Researcher: The target is lysozyme from Enterobacterales.
Target sequence: MPKLPAPLRKKLIALVLAGAGTFTIATHYTGYWEGKENTTYIDPTGTPTICHGHTGPDVKPGMTKTDEECLALLEKDMKWAFAAIDRYVQVPLTRGQTVALASWIFWAGETNFRNSTLLRLINAGQMPASCKQYIRWIYSKGVKLPGLEARRSADEWLCRYDLPKV
Starting minibinder: MARRLRITRREFIEAMRPAIGPLSARQVEALADLFEEIKDVPGVELDLSDPALRRNFRRYLRRYL

A model of the two together, with the target as the first chain:
Amino acid sequence: MPKLPAPLRKKLIALVLAGAGTFTIATHYTGYWEGKENTTYIDPTGTPTICHGHTGPDVKPGMTKTDEECLALLEKDMKWAFAAIDRYVQVPLTRGQTVALASWIFWAGETNFRNSTLLRLINAGQMPASCKQYIRWIYSKGVKLPGLEARRSADEWLCRYDLPKV
Amino acid sequence: MARRLRITRREFIEAMRPAIGPLSARQVEALADLFEEIKDVPGVELDLSDPALRRNFRRYLRRYL
């Protein structure tokens, strides 16, 4: 059974009641799972990582970013995820489907998205089947990560049930 | 000396108080919990003068009568 953790559910309810847009909700949903670290660290798979889980050739050992720089990175990466949705998704999505998908693209990258069974099922209009694809993405560089299981379960929940009803 | 210009928990709770009658203890607790989730969230503007914002929270509080 897909699960939405109670603390995360409360945050999503609060954001919905506050009138937050889908981009803002997706950003904070992603931040819940990624956390924030202002100085470069090595994740469990050996990948240099900074801020809200940002990785890439721009991340160097010993690098430090301010809170404002971390937020700018998160928003930039979320804008790229939303742009990928706009570019490749050919069907309407619910807000919950959009939040889950944007957060997954943020983690998986556009190349994985473009080539995914997830995208193919979305565009075929097979939404229940597409929602079940998230739980397949629980590995990073061959290492199964327990936090990814919980995150993918929450992605599936949002995909199937939309944002929490208020 | 730096000053903080954001709304307080008390201001948020008072903005949701109905024109007639008090908020219950359960309603106050629910508002406080929600406020803590969003008080410092970038991209969220808590405009206490916005009737739609107040109505959203007030409607939700019916669950805690």
């Amino acid at each position: 059974m897909p699960k939405l953790p109670a603390p995360l559910r409360k945050k999503l309810i609060a954001l919905v009641l506050a009138g937050a847009g889908t981009f803002t909700i997706a950003t904070h949903y992603t931040g819940y799972w990624e956390g924030k670290e202002n100085t470069t660290y090595i994740d469990p798979t050996g990948t240099p990582t900074i801020c809200h889980g940002h990785t890439g050739p721009d991340v160097k050992p010993g690098m430090t970013k301010t809170d404002e720089e971390c937020l700018a990175l998160l928003e930039k990466d979320m804008k790229w995820a939303f742009a990928a949705i706009d570019r490749y998704v050919q069907v309407p999505l619910t807000r919950g489907q959009t939040v889950a998908l944007a957060s997954w693209i943020f983690w998986a990258g556009e190349t994985n998205f473009r080539n995914s069974t997830l995208l193919r099922l979305i565009n075929a209009g097979q939404m229940p089947a597409s929602c079940k694809q998230y739980i397949r993405w629980i590995y990073s560089k061959g290492v199964k990560l327990p936090g990814l299981e919980a995150r993918r379960s929450a992605d599936e929940w949002l995909c199937r049930y939309d944002l929490p009803k208020v | 000396m730096a000053r903080r210009l954001r709304i307080t928990r008390r201001e948020f709770i008072e903005a949701m108080r109905p024109a007639i009658g008090p908020l219950s203890a359960r309603q106050v607790e629910a508002l406080a919990d929600l406020f803590e989730e969003i008080k410092d969230v970038p991209g969220v503007e808590l405009d206490l003068s916005d009737p739609a914002l107040r109505r959203n929270f007030r409607r939700y509080l019916r669950r805690y009568l």
Every structure and binding effect we discuss is inferred by computation; none has been observed in an experiment. The first variant is L34A/L46T, with position 34 in the binder's helix 2 and 46 in a loop. What happens?

Modeller: Predicted binding is reduced, so the starting sequence remains the working design. There, binder L34 rests against target A14, while L46 only grazes target A18. The model finds no reliable placement for A34 or T46, so their new contacts can't be read. A likely reason is lost nonpolar surface: alanine is much smaller than leucine, and threonine is smaller and more polar. The two swaps came together, so neither can be blamed alone.

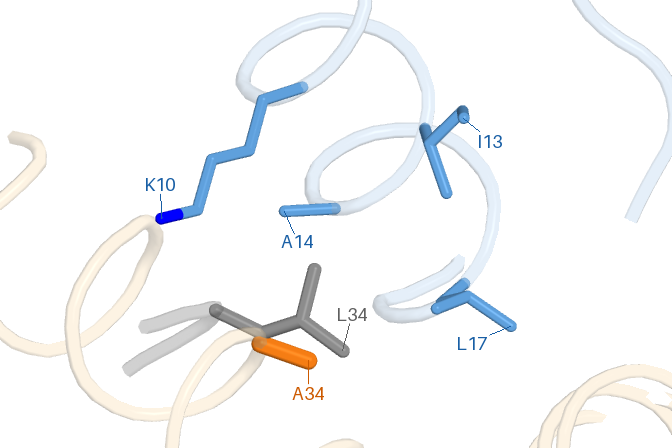
Close-up of L34A, with the old side chain gray, the new one orange and target residues K10, I13, A14 and L17 blue. Only one of the repeated predictions is pictured each time, with dashes for its possible hydrogen bonds; the description keeps to bonds found in a majority of the models.

Researcher: Next is L46Q/L53A, pairing the same loop position with one in helix 3.

Modeller: This variant is disfavored by the calculation, and the working design stands. Binder L53 sits against target A18, close to where L46 makes its light contact. Neither Q46 nor A53 gets a dependable position in the model. Both swaps trim nonpolar surface near A18, one by adding polarity and the other by removing bulk, which may be why the pair suffers. The calculation doesn't separate them.

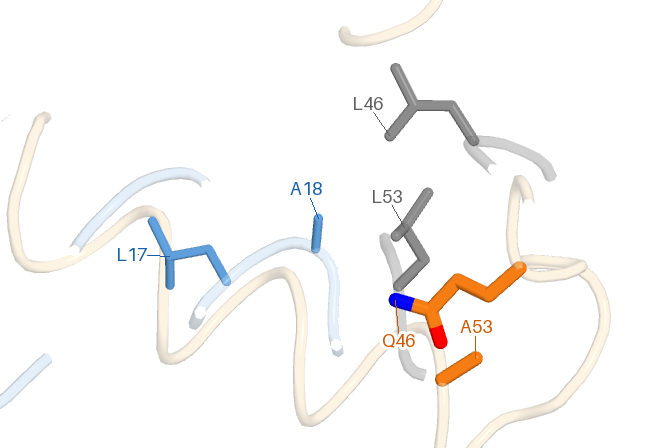
Close-up of L46Q/L53A laid onto the earlier design's pose, with target residues L17 and A18.

Researcher: Now two aromatic residues of helix 3: F57W/Y60F.

Modeller: Predicted binding is essentially unchanged, so the working design isn't replaced. Binder F57 lies against target L17 and A18. W57 keeps L17 and adds a side-chain hydrogen bond to its backbone, but gives up A18. F60 holds the same neighbors as Y60, target I13 and L17. Binder N56 and R59 also pick up target V166. Gains and losses may simply offset each other, since both positions stay aromatic.

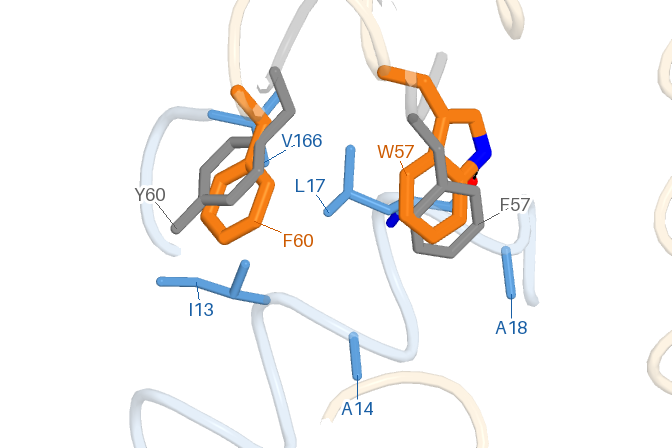
Close-up of F57W/Y60F, with target residues I13, A14, L17, A18 and V166.

Researcher: What about L34V/L53E, one swap in helix 2 and one in helix 3?

Modeller: It is expected to hurt binding badly, and the working design carries on. The starting contacts are L34 against target A14 and L53 against target A18. With the swaps in place, the model can't settle either side chain. Glutamate brings a negative charge to a spot where leucine met nonpolar A18, a plausible source of much of the damage. L34V may contribute too, as valine is smaller than leucine.

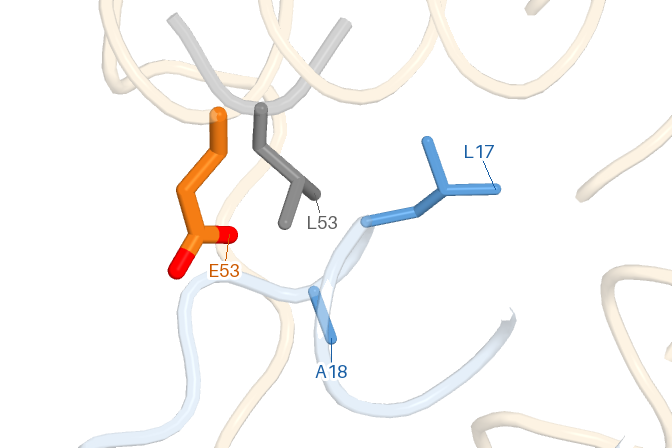
Close-up of L53E laid onto the earlier design's pose, with target residues L17 and A18.

Researcher: Then V44F/F57V, which enlarges a loop residue and shrinks one in helix 3.

Modeller: The predicted effect is negative, and the working design is kept. V44 sits lightly near target L15, A18, A20 and T24, whereas F57 has firmer contact with target L17 and A18. The model gives no trustworthy position for F44 or V57. One possible reason is that valine offers less surface than phenylalanine at 57, though the bulkier residue at 44 could equally be at fault.

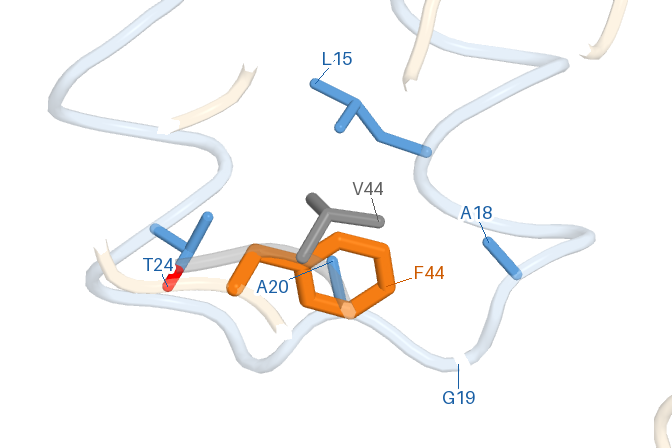
Close-up of V44F, with target residues L15, A18, G19, A20 and T24.

Researcher: The next variant is D33E/L53I, again spanning helices 2 and 3.

Modeller: This one is predicted to improve binding, and it becomes the working design. E33 keeps the salt bridge that D33 made with target K10, as either acid can pair with a lysine. I53 touches target L17, A18 and G19 only loosely, where L53 had steady contact with A18. So the contacts don't explain the gain, and it belongs to the pair rather than to either swap.

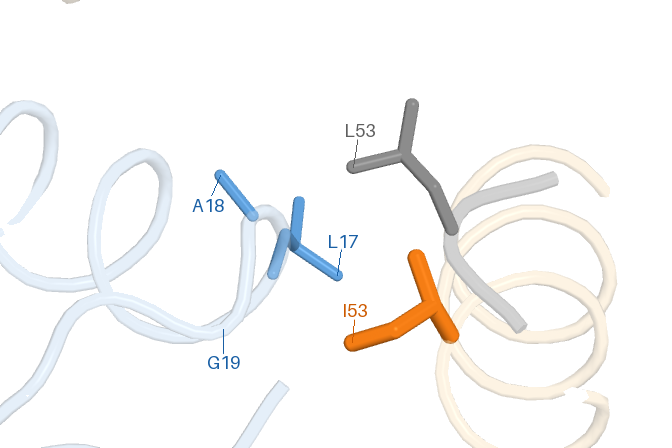
Close-up of L53I, with target residues L17, A18 and G19.

Researcher: From that new working design, E37I/V41L changes the end of helix 2 and the loop after it.

Modeller: The calculation favors it strongly, and both swaps are carried forward. E37 lies against target K10, K11 and A14, and its backbone hydrogen-bonds to K11. I37 keeps K10 and A14 but loses K11 and that hydrogen bond. V41 touches only target H28; L41 reaches K11, L15 and H28. Leucine's greater size probably helps it cover more of the target, but the share owed to E37I is unknown. Elsewhere, binder I53 now sits firmly against target A18, while L46 lets go of it.

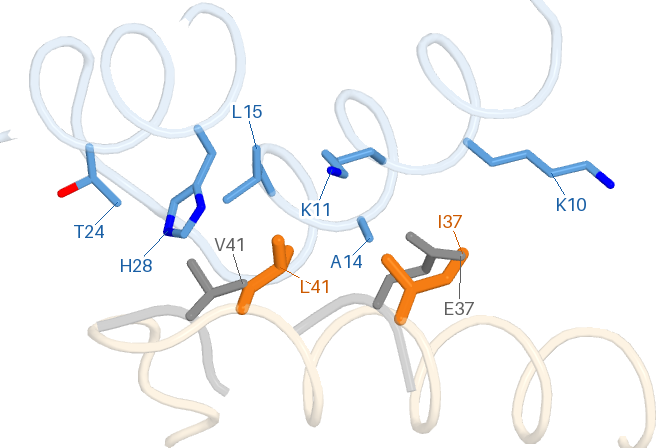
Close-up of E37I/V41L, with target residues K10, K11, A14, L15, T24 and H28.

Researcher: Staying in that loop, what does L41F/P42E do?

Modeller: Predicted binding is much reduced, so the working design is unchanged. F41 keeps L41's contacts with target K11, L15 and H28 and adds A14. At 42, the binder's backbone still hydrogen-bonds to target H28, but proline's contacts with H28, D67 and L71 vanish under glutamate. Losing that packing is the likelier problem, although L41F can't be cleared. Binder I38, V44 and F57 also lose contacts with target A14, L15 and A18 respectively.

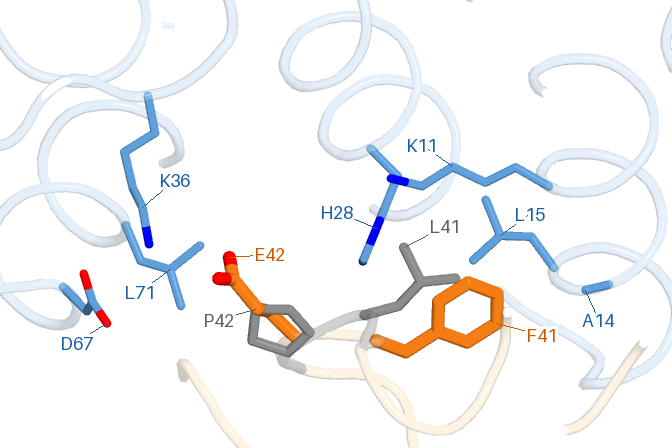
Close-up of L41F/P42E, with target residues K11, A14, L15, H28, K36, D67 and L71.

Researcher: And R4L/I53L, joining a loop near the chain's start to helix 3?

Modeller: It is expected to hurt by a wide margin, and the working design holds. R4 hovers near target E68; L4 has no lasting contact with the target. L53 still meets target A18, just as I53 does. However, binder N56 loses its contacts with target L17, including a side-chain hydrogen bond to the backbone there. Removing a positive charge near acidic E68 may matter, but the contacts don't show how the harm divides between the swaps.

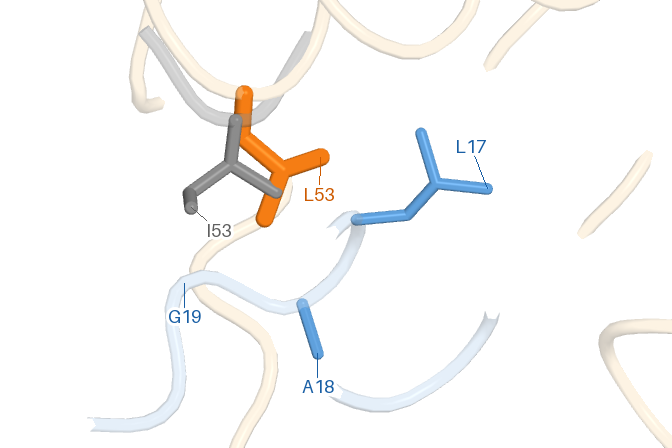
Close-up of I53L, with target residues L17, A18 and G19.

Researcher: Next, L41N/F57Y, which adds polar groups in the loop and in helix 3.

Modeller: The predicted effect is strongly negative, and the working design stays. N41 gains hydrogen bonds to target K11 and H28 but gives up leucine's packing against K11 and L15. Y57 still lies against target L17, without F57's contact with A18. Perhaps the new hydrogen bonds don't repay the nonpolar contact lost at 41. F57Y could share the blame.

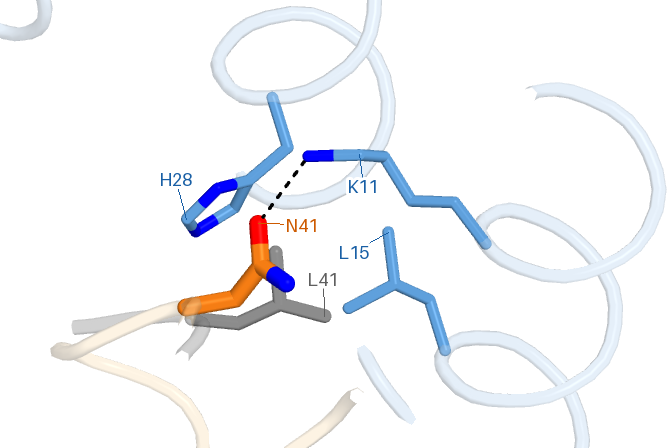
Close-up of L41N, with target residues K11, L15 and H28.

Researcher: How does L34H/I53V fare, back in helices 2 and 3?

Modeller: It is heavily disfavored by the calculation, leaving the working design as it was. H34 touches the same target residues as L34, A14 and L17, so a contact list alone would miss the problem. Histidine is more polar than leucine, which may suit these nonpolar neighbors poorly. V53 has only light contact around target L17, A18 and G19, where I53 sits firmly on A18. Again, the two effects can't be separated.

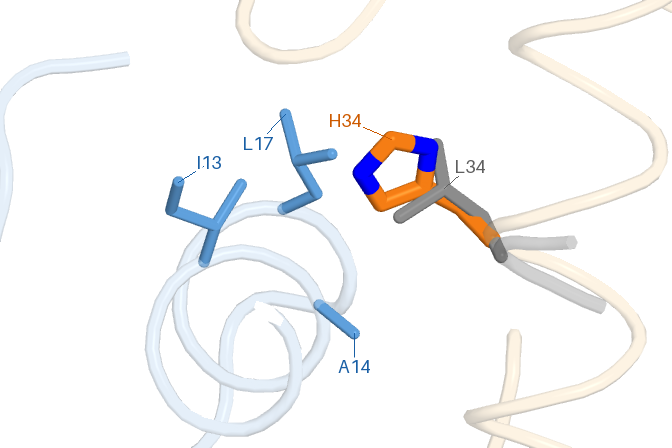
Close-up of L34H, with target residues I13, A14 and L17.

Researcher: Now two neighbors in helix 3, N56Y/F57W.

Modeller: This variant is predicted to impair binding severely, so the working design remains. N56 rests against target L17, and its side chain hydrogen-bonds to that residue's backbone. Y56 loses both and turns up against target V166 instead. W57 makes its own side-chain hydrogen bond to the L17 backbone but drops A18. F57W was neutral alongside Y60F, which casts suspicion on N56Y and its lost contacts. That comparison used an earlier background, so it isn't proof.

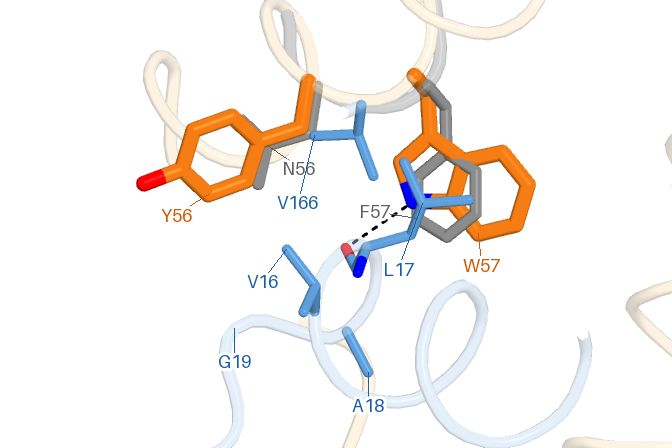
Close-up of N56Y/F57W, with target residues V16, L17, A18, G19 and V166.

Researcher: Then E33D/N56M, one swap in helix 2 and one in helix 3.

Modeller: Predicted binding drops sharply, and the working design is retained. E33 has a salt bridge with target K10, but D33 now finds no stable partner, although aspartate did pair with K10 in the starting design. M56 swaps N56's contacts with target L17 for V16 and V166. Methionine can't replace asparagine's side-chain hydrogen bond to the L17 backbone. The loss probably reflects missing polar contacts, at one position or both.

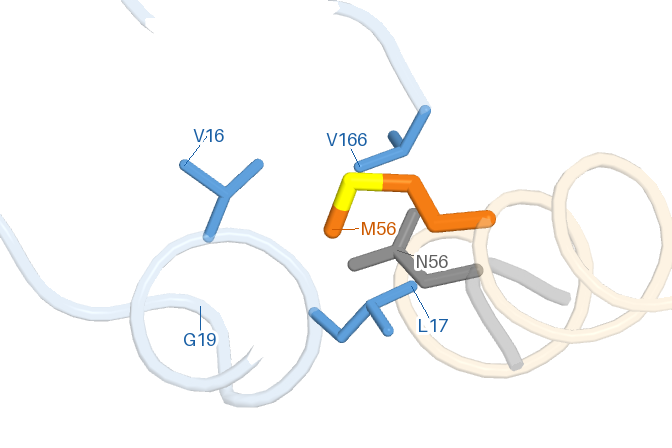
Close-up of N56M, with target residues V16, L17, G19 and V166.

Researcher: What about F57M/Y60F, also in helix 3?

Modeller: A large loss is predicted, and the working design is kept. M57 stays on target L17 but leaves A18. F60 also keeps L17, while losing the target I13 and V166 contacts that Y60 makes. Y60F was neutral when paired with F57W, so losing the aromatic ring at 57 is a reasonable suspect. The changed background leaves that unsettled.

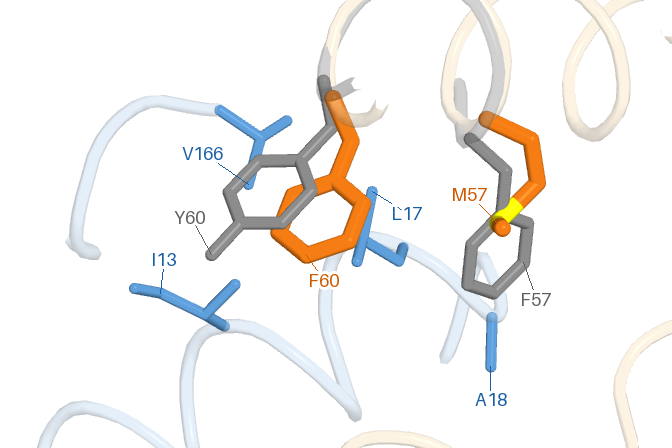
Close-up of F57M/Y60F, with target residues I13, L17, A18 and V166.

Researcher: Returning to the loop, what does P42N/E45D do?

Modeller: It is expected to hurt binding greatly, so the working design stands. N42 preserves the backbone hydrogen bond to target H28 but loses proline's packing against H28, D67 and L71. D45 grazes target A18 much as E45 does. The lost packing at 42 is the clearest local difference, and P42E showed the same loss. Contacts from binder I38, V44 and F57 weaken too, so the case against P42N is strong but not isolated.

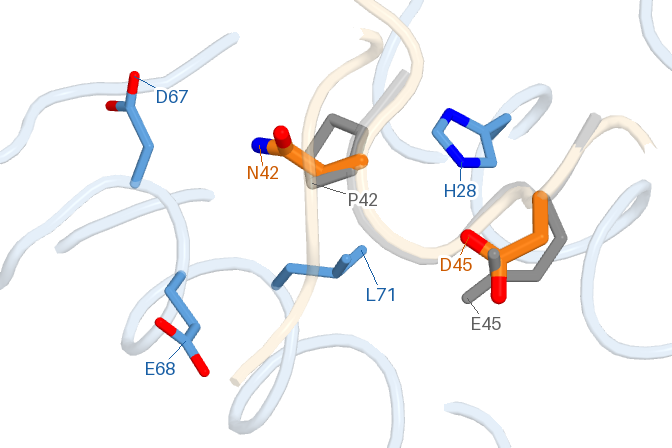
Close-up of P42N/E45D, with target residues H28, D67, E68 and L71.

Researcher: And I38L/Y60W, in helices 2 and 3?

Modeller: The calculation disfavors it, though less severely than the last one, and the working design doesn't change. L38 still meets target A14. W60 keeps target I13 and L17 but loses V166. Binder R4 even gains salt bridges with target D67 and E68. The contacts therefore don't account for the result, beyond the small loss at V166.

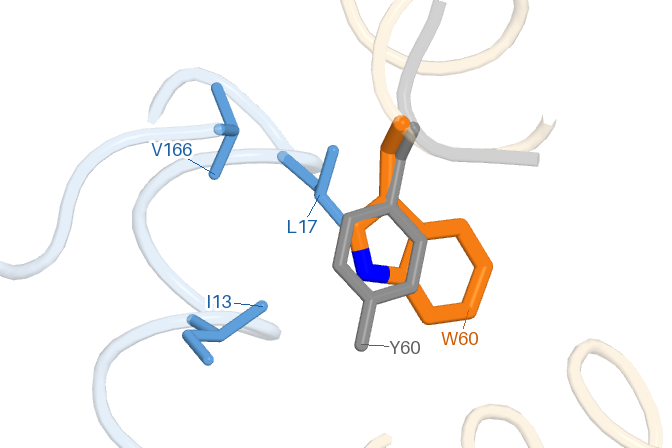
Close-up of Y60W, with target residues I13, L17 and V166.

Researcher: Next is I38W/Y60L, at the same two positions.

Modeller: Predicted binding is far poorer, and the working design is again retained. W38 contacts target A14 and L17 and adds a side-chain hydrogen bond to the A14 backbone. L60 keeps only L17, losing I13 and V166. Meanwhile, binder F57 loses both its target contacts, L17 and A18. Tryptophan's bulk may be disturbing that neighborhood, though Y60L could also be responsible.

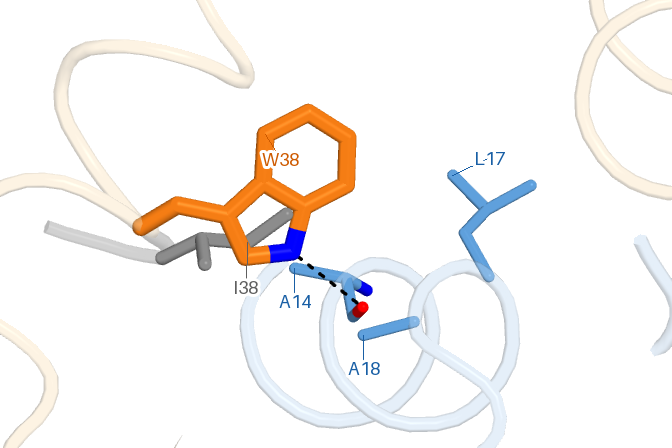
Close-up of I38W, with target residues A14, L17 and A18.

Researcher: Which sequence is the best overall, then?

Modeller: It is the working design formed by D33E/L53I followed by E37I/V41L, predicted to bind far better than the start.
Final design: MARRLRITRREFIEAMRPAIGPLSARQVEALAELFEIIKDLPGVELDLSDPAIRRNFRRYLRRYL

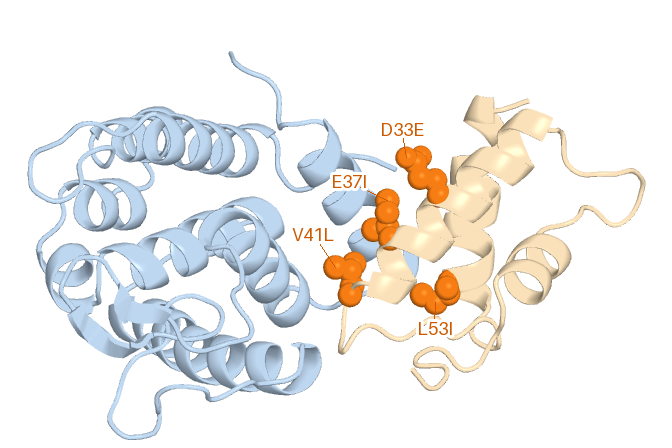
The whole final complex, with the target pale blue, the binder pale orange and the side chains that differ from the start shown as orange spheres.

Researcher: What does this target want from a binder?

Modeller: The predictions favor a mostly nonpolar face with a few well-placed polar contacts. In helix 2, an acid at 33 can pair with target K10, and glutamate is the better-supported choice. Leucine at 34 and isoleucine at 38 suit the area around target A14; smaller or polar replacements at 34, and leucine or tryptophan at 38, all appeared in losing pairs. Isoleucine at 37 is favored, but only as part of a pair.

In the loop, leucine at 41 covers target K11, L15 and H28, while proline at 42 packs against H28, D67 and L71. Keeping proline's backbone hydrogen bond without that packing wasn't enough in either variant.

In helix 3, isoleucine at 53 fits beside target A18, and a charge there is best avoided. Asparagine at 56 reaches the L17 backbone. Phenylalanine at 57 and tyrosine at 60 are the safest aromatics, though F57W/Y60F was neutral early on.

Every variant changed two positions, so these are preferences, not isolated effects. Nor is one extra contact a guarantee: binder L46 touches target A18 in many of the losing variants, but not in the final design.